The starting design was a 73-residue minibinder that lay with its second and third helices against the RNA-binding protein Hfq.

Target sequence: MSAEKKQNLQDTFLNSVRKSKTPLTIFLVNGVKLQGVVSWFDNFCVLLRRDGQSQLVYKHAISTIMPAQPVQLYEPSADADD

Starting binder sequence: SEIERLEKEADELVEIIEELLKNNADKFTPEERSELNWVLIIYRFFKEEFKKNKDLLKEFIEESKETLKEILN

Backbone model:
């Protein structure tokens, strides 16, 4: 009987930063700091891309995420200014 | 106002989660800690949007309550 949780906002956040290509700083629980743009994610993992390199990050390893700038969530057809 | 009341409710949930993570981090599984921590990540990211979107704020509150209920039960 694991999760009956709705993680709609987590998906909304991850899709928003992926589509807008917002640079993120991700702090892991083991003290490692990663930087990059989300290129893909699923229920367990996030794929970060920086300078042609990709890193797979498990969601349970993440402590904090800091976006470099604000990201709009309600404009699915408003990508002209980004 | 209604959105201010909902914002206060969200702030209280976030404070509870912060206290749980500070006081009892070792009592939770890595998955449980991740779920609690993601509530904080989402809250910080969506704070400005919640001011103009009551439905989104209500969804956050419901998701956060379900997360707490599951982990604390």
């Amino acid at each position: 009987m694991s999760a009956e949780k709705k993680q709609n906002l987590q998906d909304t956040f991850l899709n928003s930063v992926r589509k807008s290509k917002t640079p993120l700083t991700i702090f892991l629980v083991n003290g490692v700091k990663l930087q990059g743009v989300v290129s893909w994610f699923d229920n367990f993992c996030v794929l970060l891309r920086r300078d042609g390199q990709s890193q797979l990050v498990y969601k349970h390893a993440i402590s904090t995420i800091m976006p470099a700038q604000p990201v709009q969530l309600y404009e699915p057809s408003a990508d002209a200014d980004d | 106002s209604e959105i201010e009341r909902l914002e206060k409710e969200a702030d209280e949930l976030v404070e509870i989660i912060e206290e749980l993570l500070k006081n009892n981090a070792d009592k939770f599984t890595p998955e449980e800690r991740s779920e609690l921590n993601w509530v904080l990540i989402i809250y910080r990211f969506f704070k400005e949007e919640f001011k103009k979107n009551k439905d989104l704020l209500k969804e956050f509150i419901e998701e956060s309550k379900e997360t707490l209920k599951e982990i604390l039960n």

All structures and binding effects described here were computed, not measured.

Helix 2 of the binder gathered Trp38, Ile42, Phe45 and Phe46 around Phe13, on a helix of Hfq, while its Asn37 and Ile41 met a target strand at Ser63 and Ile65. From helix 3, Leu56, Glu59, Phe60 and Glu63 surrounded the target's Leu9. Each step was compared with the current lead, the best design up to that point.

Predicted binding deteriorated sharply after the first change, I41Y in helix 2. Isoleucine had rested against the target's Ile65, whereas the tyrosine variant could not be placed reliably. The larger ring may not have fitted against the strand, but no contacts were available to confirm this.

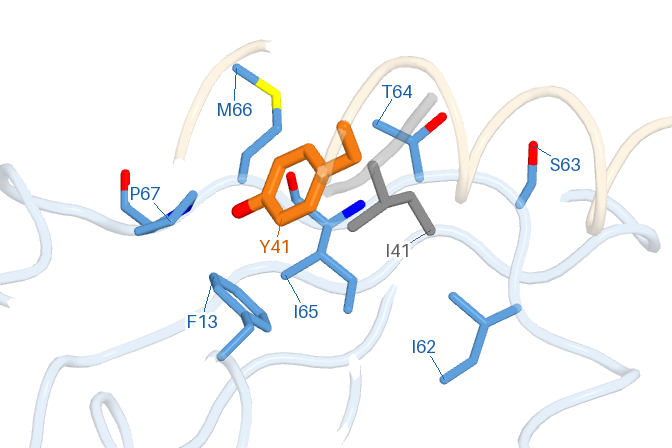
I41Y near Hfq Ser63, Thr64 and Ile65, with the old side chain in gray, the new one in orange and target residues in blue. Dashes in these pictures mark polar contacts in a single prediction; the discussion ignores those that don't recur across predictions.

With S34A, also in helix 2, the binder was expected to hold Hfq much as before. Serine and alanine both touched the target's His60, suggesting that the hydroxyl contributed little. Serine was retained.

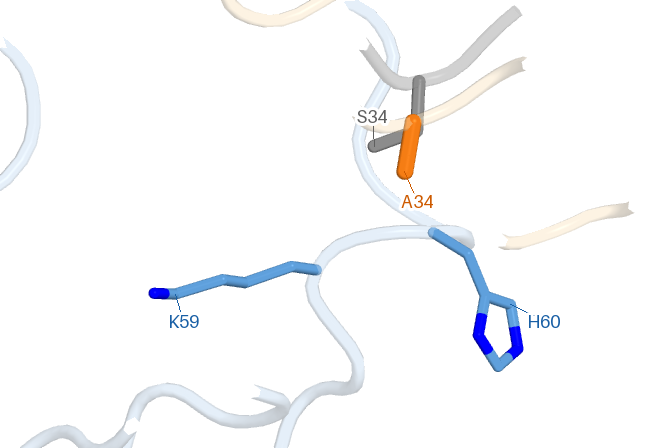
S34A beside Hfq Lys59 and His60.

Taken on its own, E66K in helix 3 appeared neutral for modelled binding. Glutamate had only grazed the target's Lys5, and lysine found no lasting partner, as befits a peripheral site. Elsewhere, binder Glu49 came near the like-charged Glu75 of Hfq. The change was not kept.

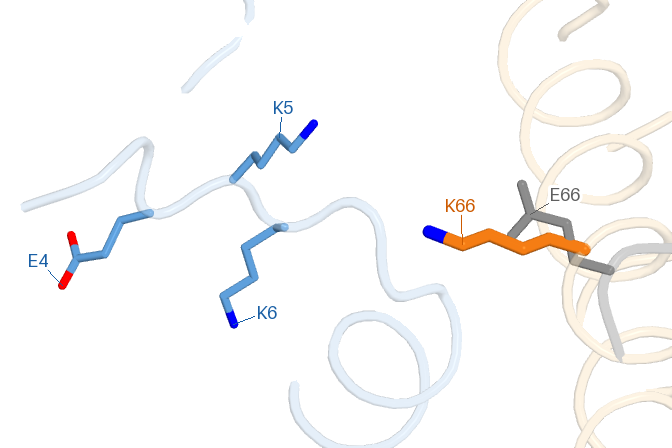
E66K near Hfq Glu4, Lys5 and Lys6.

Computed binding weakened after E59D in helix 3. Aspartate preserved the charge but, being one methylene shorter, scarcely reached the target's Leu9, against which glutamate had lain. The lost reach probably explained the decline.

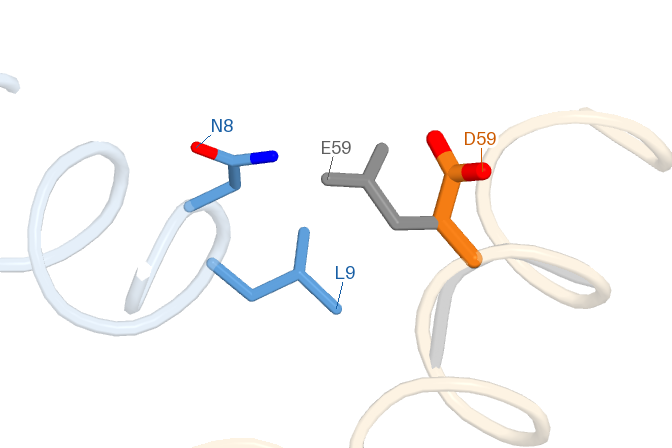
E59D beside Hfq Asn8 and Leu9.

Once E63R was introduced, a turn further along, the binder was predicted to bind far more loosely. Glutamate had touched target Leu9 and hydrogen-bonded to the backbone of Asn8; arginine bonded to the backbone of Lys6 instead. Binder Phe50 gained contact with Leu9 while Glu59 lost it, which suggested an unfavorable rearrangement around that leucine.

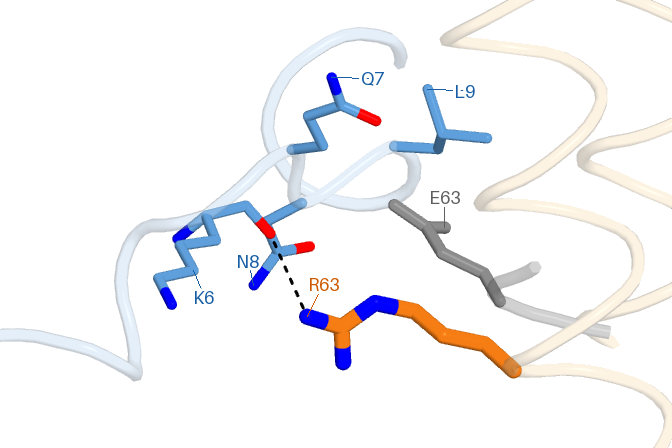
E63R alongside Hfq Lys6, Asn8 and Leu9.

By itself, N37R in helix 2 appeared to favor binding in the calculations. Asparagine had hydrogen-bonded to the backbone of target Ser63. Arginine gave up that bond but stayed against Ser63 and extended to Val29 in a target loop, so its length may have been the advantage. This variant replaced the starting design as the current lead.

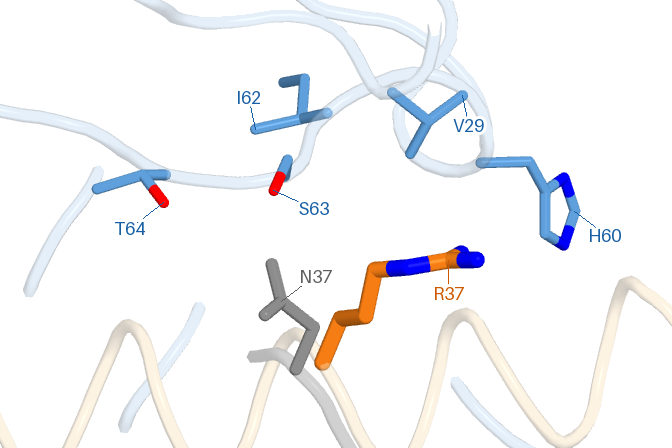
N37R among Hfq Val29, His60, Ile62 and Ser63.

Predicted binding improved after P30I in helix 2. Proline had merely brushed the target's His60, whereas isoleucine settled against it, plausibly covering more of the histidine with its branched hydrocarbon. The current lead now carried N37R and P30I.

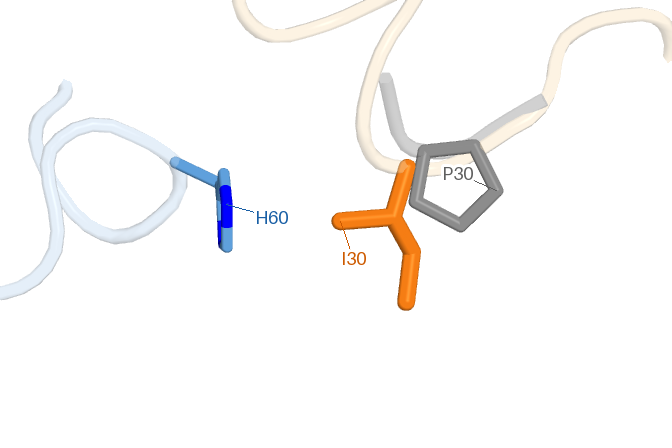
P30I beside Hfq His60.

With E49Q in helix 2, the binder was computed to bind about as before. Glutamate had leaned on Leu73 in a target loop, and glutamine only skimmed Val71 and Leu73. That contact seemed to matter little, and the change was set aside.

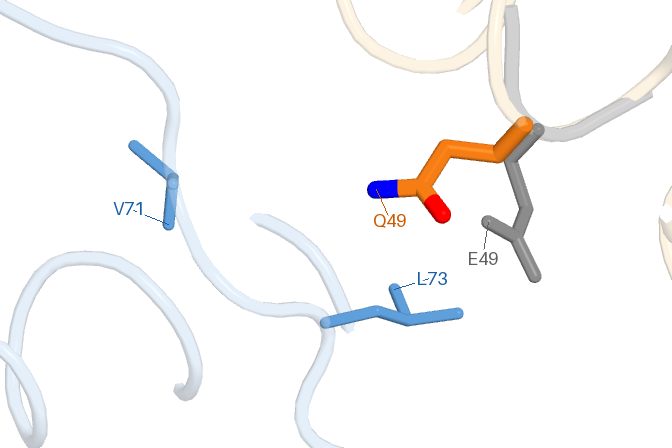
E49Q near Hfq Val71 and Leu73.

Taken together, R37L and E59F strongly disfavored predicted binding. In the current lead, binder Arg37 now touched target Val29 and hydrogen-bonded to the backbones of His60 and Ile62. Leucine, whose side chain cannot form such bonds, lay against Ser63 instead. Phe59 met target Gln7 as well as Leu9, and binder Ile41 gained contact with target Thor64. The lost bonds were a plausible cost, but this step could not separate the two changes.

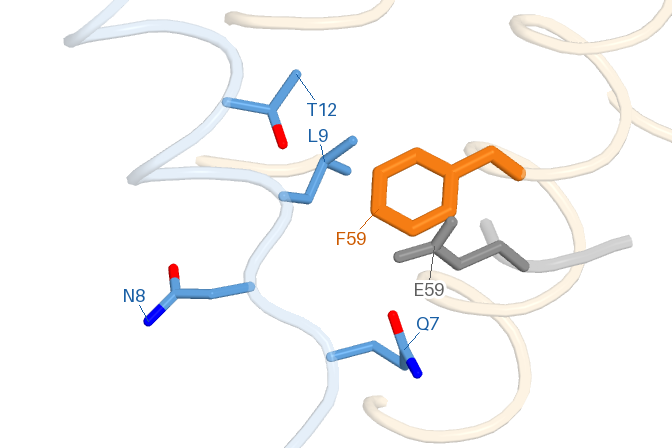
E59F, one of the paired changes, near Hfq Gln7 and Leu9.

Modelled binding remained comparable after R37I and E59R were made together. Ile37 likewise traded the arginine's contacts for target Ser63, while Arg59 stayed against target Leu9. Evidently the backbone bonds were not indispensable in every setting. One change may have offset the other, but the contacts did not show how. Neither was carried forward.

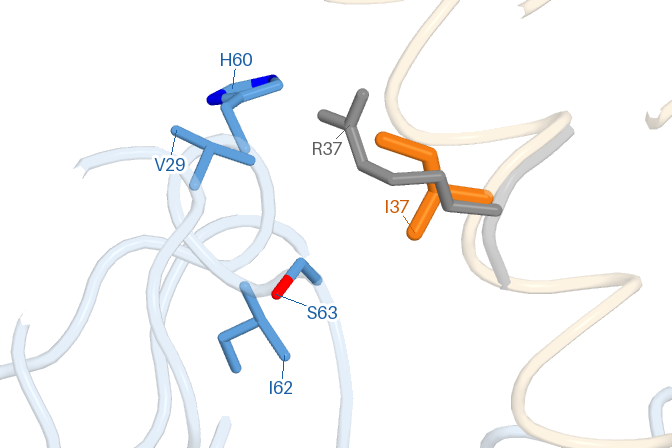
R37I, one of the paired changes, near Hfq Val29 and Ser63.

With R37M alone, the binder was expected to bind much more loosely. Methionine reached target Val29 and Ser63 but formed no bonds to the backbone. Length alone therefore seemed insufficient, and arginine's ability to donate hydrogen bonds to backbone carbonyls probably mattered in this lead.

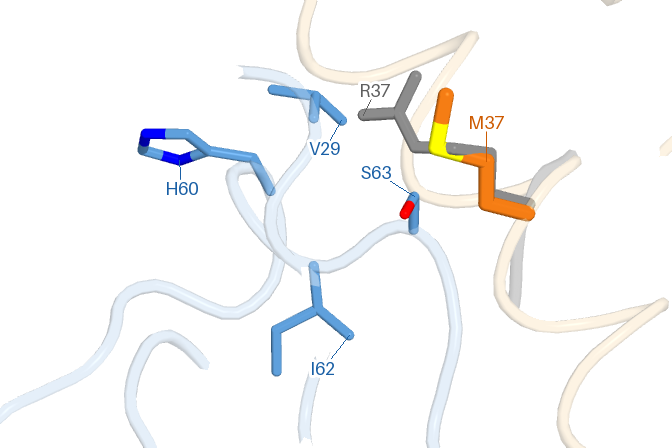
R37M among Hfq Val29, His60, Ile62 and Ser63.

On its own, S34D was predicted to disfavor binding heavily. Serine had sat against target His60, but no dependable arrangement emerged for the aspartate variant. Since alanine had been tolerated, the likelier problem was the cost of fitting a charged carboxylate into a close contact.

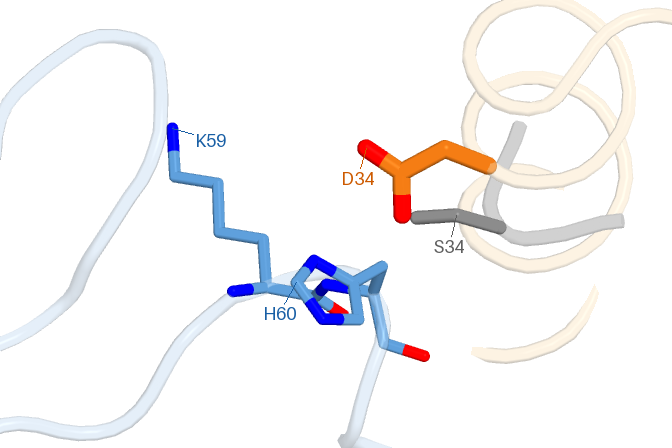
S34D beside Hfq Lys59 and His60.

Computed binding strengthened after E59Q. Glutamine preserved glutamate's contact with target Leu9, added one with Lys6 and hydrogen-bonded to the backbone of Gln7. An amide can donate a hydrogen bond where a carboxylate cannot, which may explain the gain at equal length. E59Q joined the current lead.

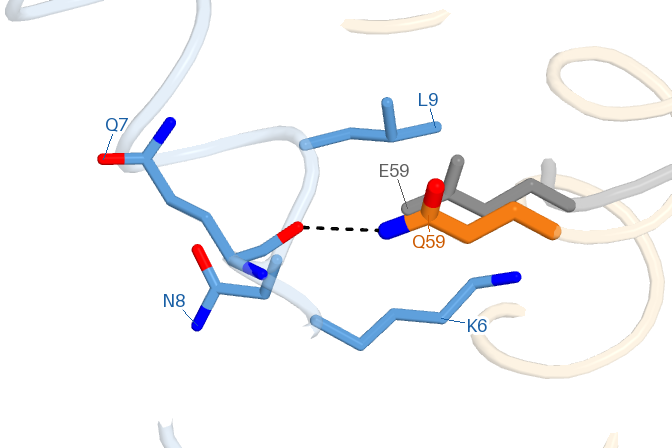
E59Q alongside Hfq Lys6, Gln7 and Leu9.

Once W38L was made in helix 2, the binder was predicted to hold Hfq far more weakly. Tryptophan had spanned target Gln10, Phe13, Leu14, Lys59 and Ile65 and bonded to the backbone of Lys59. Leucine, lacking both the broad ring and its NH, made only glancing contact with Gln10. Binder Arg37 also lost target Val29, and new contacts from binder Ile41 and Arg44 to target Thor64 did not compensate.

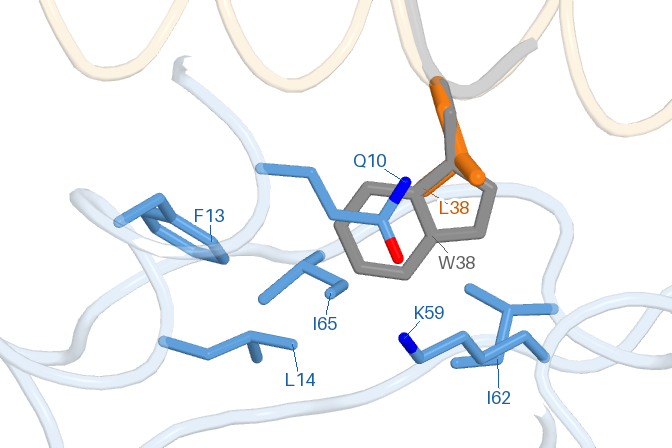
W38L among Hfq Gln10, Phe13, Leu14, Lys59 and Ile65.

Tried again in the current lead, E49Q appeared neutral for modelled binding. This time glutamine maintained glutamate's contact with target Leu73. The charge seemed unimportant in both backgrounds, and glutamate stayed.

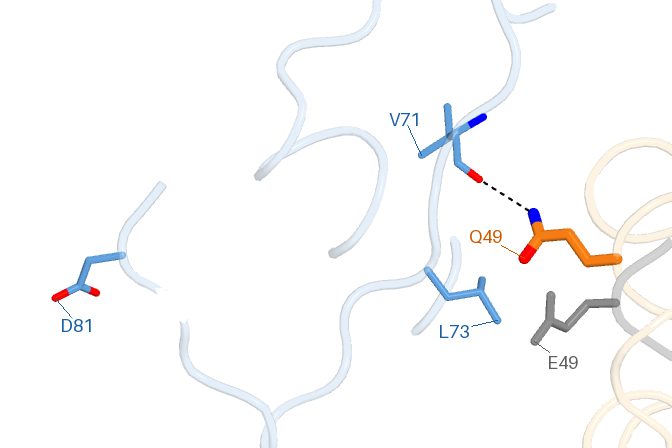
E49Q with Hfq Val71, Leu73 and Asp81.

Predicted binding improved after F45A and K47R, both in helix 2. Phe45 had touched target Phe13 and Val71, and alanine retained only Phe13. However, binder Phe46 now reached target Val71, and binder Leu56 reached target Leu73, so removing the ring may have let its neighbors close in. Neither lysine nor arginine at position 47 engaged Hfq consistently, although an indirect contribution could not be excluded. Both changes were kept.

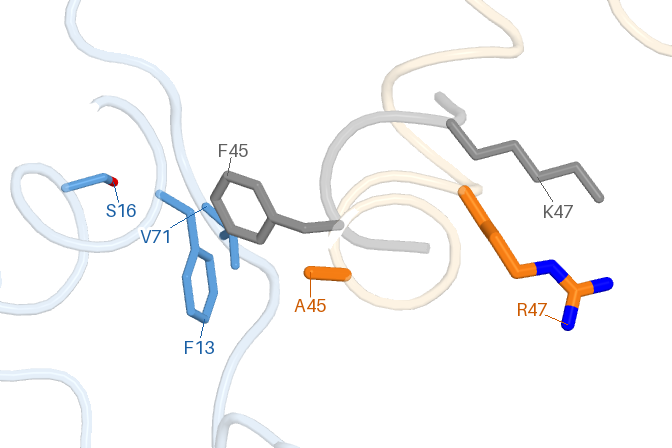
F45A and K47R with Hfq Phe13, Ser16 and Val71.

With S34N and E63N together, the binder was computed to bind far more loosely. Asn34 still touched target His60. Glu63 had lain against target Asn8 and Leu9 and bonded to the latter's backbone, whereas Asn63 turned to Lys5 and its backbone. Binder Glu70 gained a salt bridge to target Lys6, but binder Phe46 and Leu56 lost Leu9, and Gln59 lost its bond to target Gln7. The disturbance around Leu9 recalled E63R, though neither change could be blamed alone.

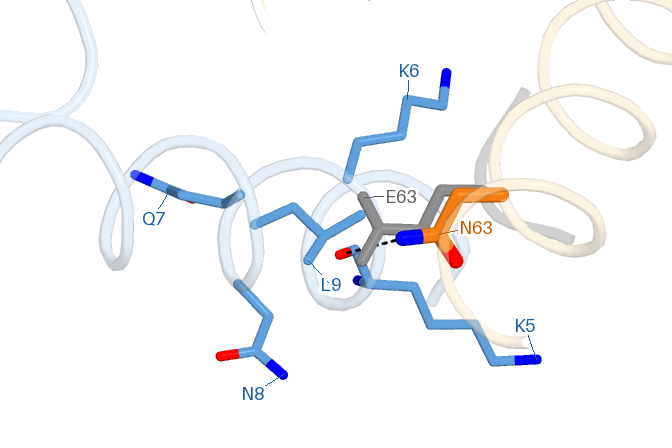
E63N, one of the paired changes, near Hfq Lys5, Asn8 and Leu9.

The best design overall thus carried P30I, N37R, F45A, K47R and E59Q. Its interface was modelled with confidence, and its predicted binding was far better than that of the starting design.

Final binder sequence: SEIERLEKEADELVEIIEELLKNNADKFTIEERSELRWVLIIYRAFREEFKKNKDLLKQFIEESKETLKEILN

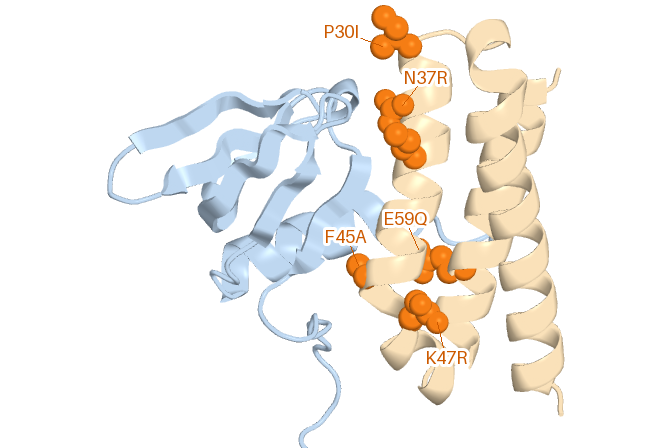
The final complex, with Hfq in pale blue, the binder in pale orange and the changed side chains as orange spheres.

The predictions favored a binder that covered Hfq's Leu9, Phe13 and Ile65 with hydrophobic side chains. On the binder, this meant a broad tryptophan at 38 and an aliphatic isoleucine at 41, accompanied by Ile42, Phe46, Leu56 and Phe60, which were never varied. Against the target's His60, isoleucine suited binder position 30 and a small, uncharged residue suited 34. Alanine was favored at 45, at least together with Arg47.

Around this core, the predictions favored polar side chains able to reach the target's backbone: arginine at binder position 37, glutamine at 59 and glutamate at 63. Positions 49 and 66 tolerated the charge changes tried. The changes to avoid were tyrosine at 41, aspartate at 34 or 59, leucine at 38, methionine at 37, and replacements at 63 that gave up contact with the target's Leu9.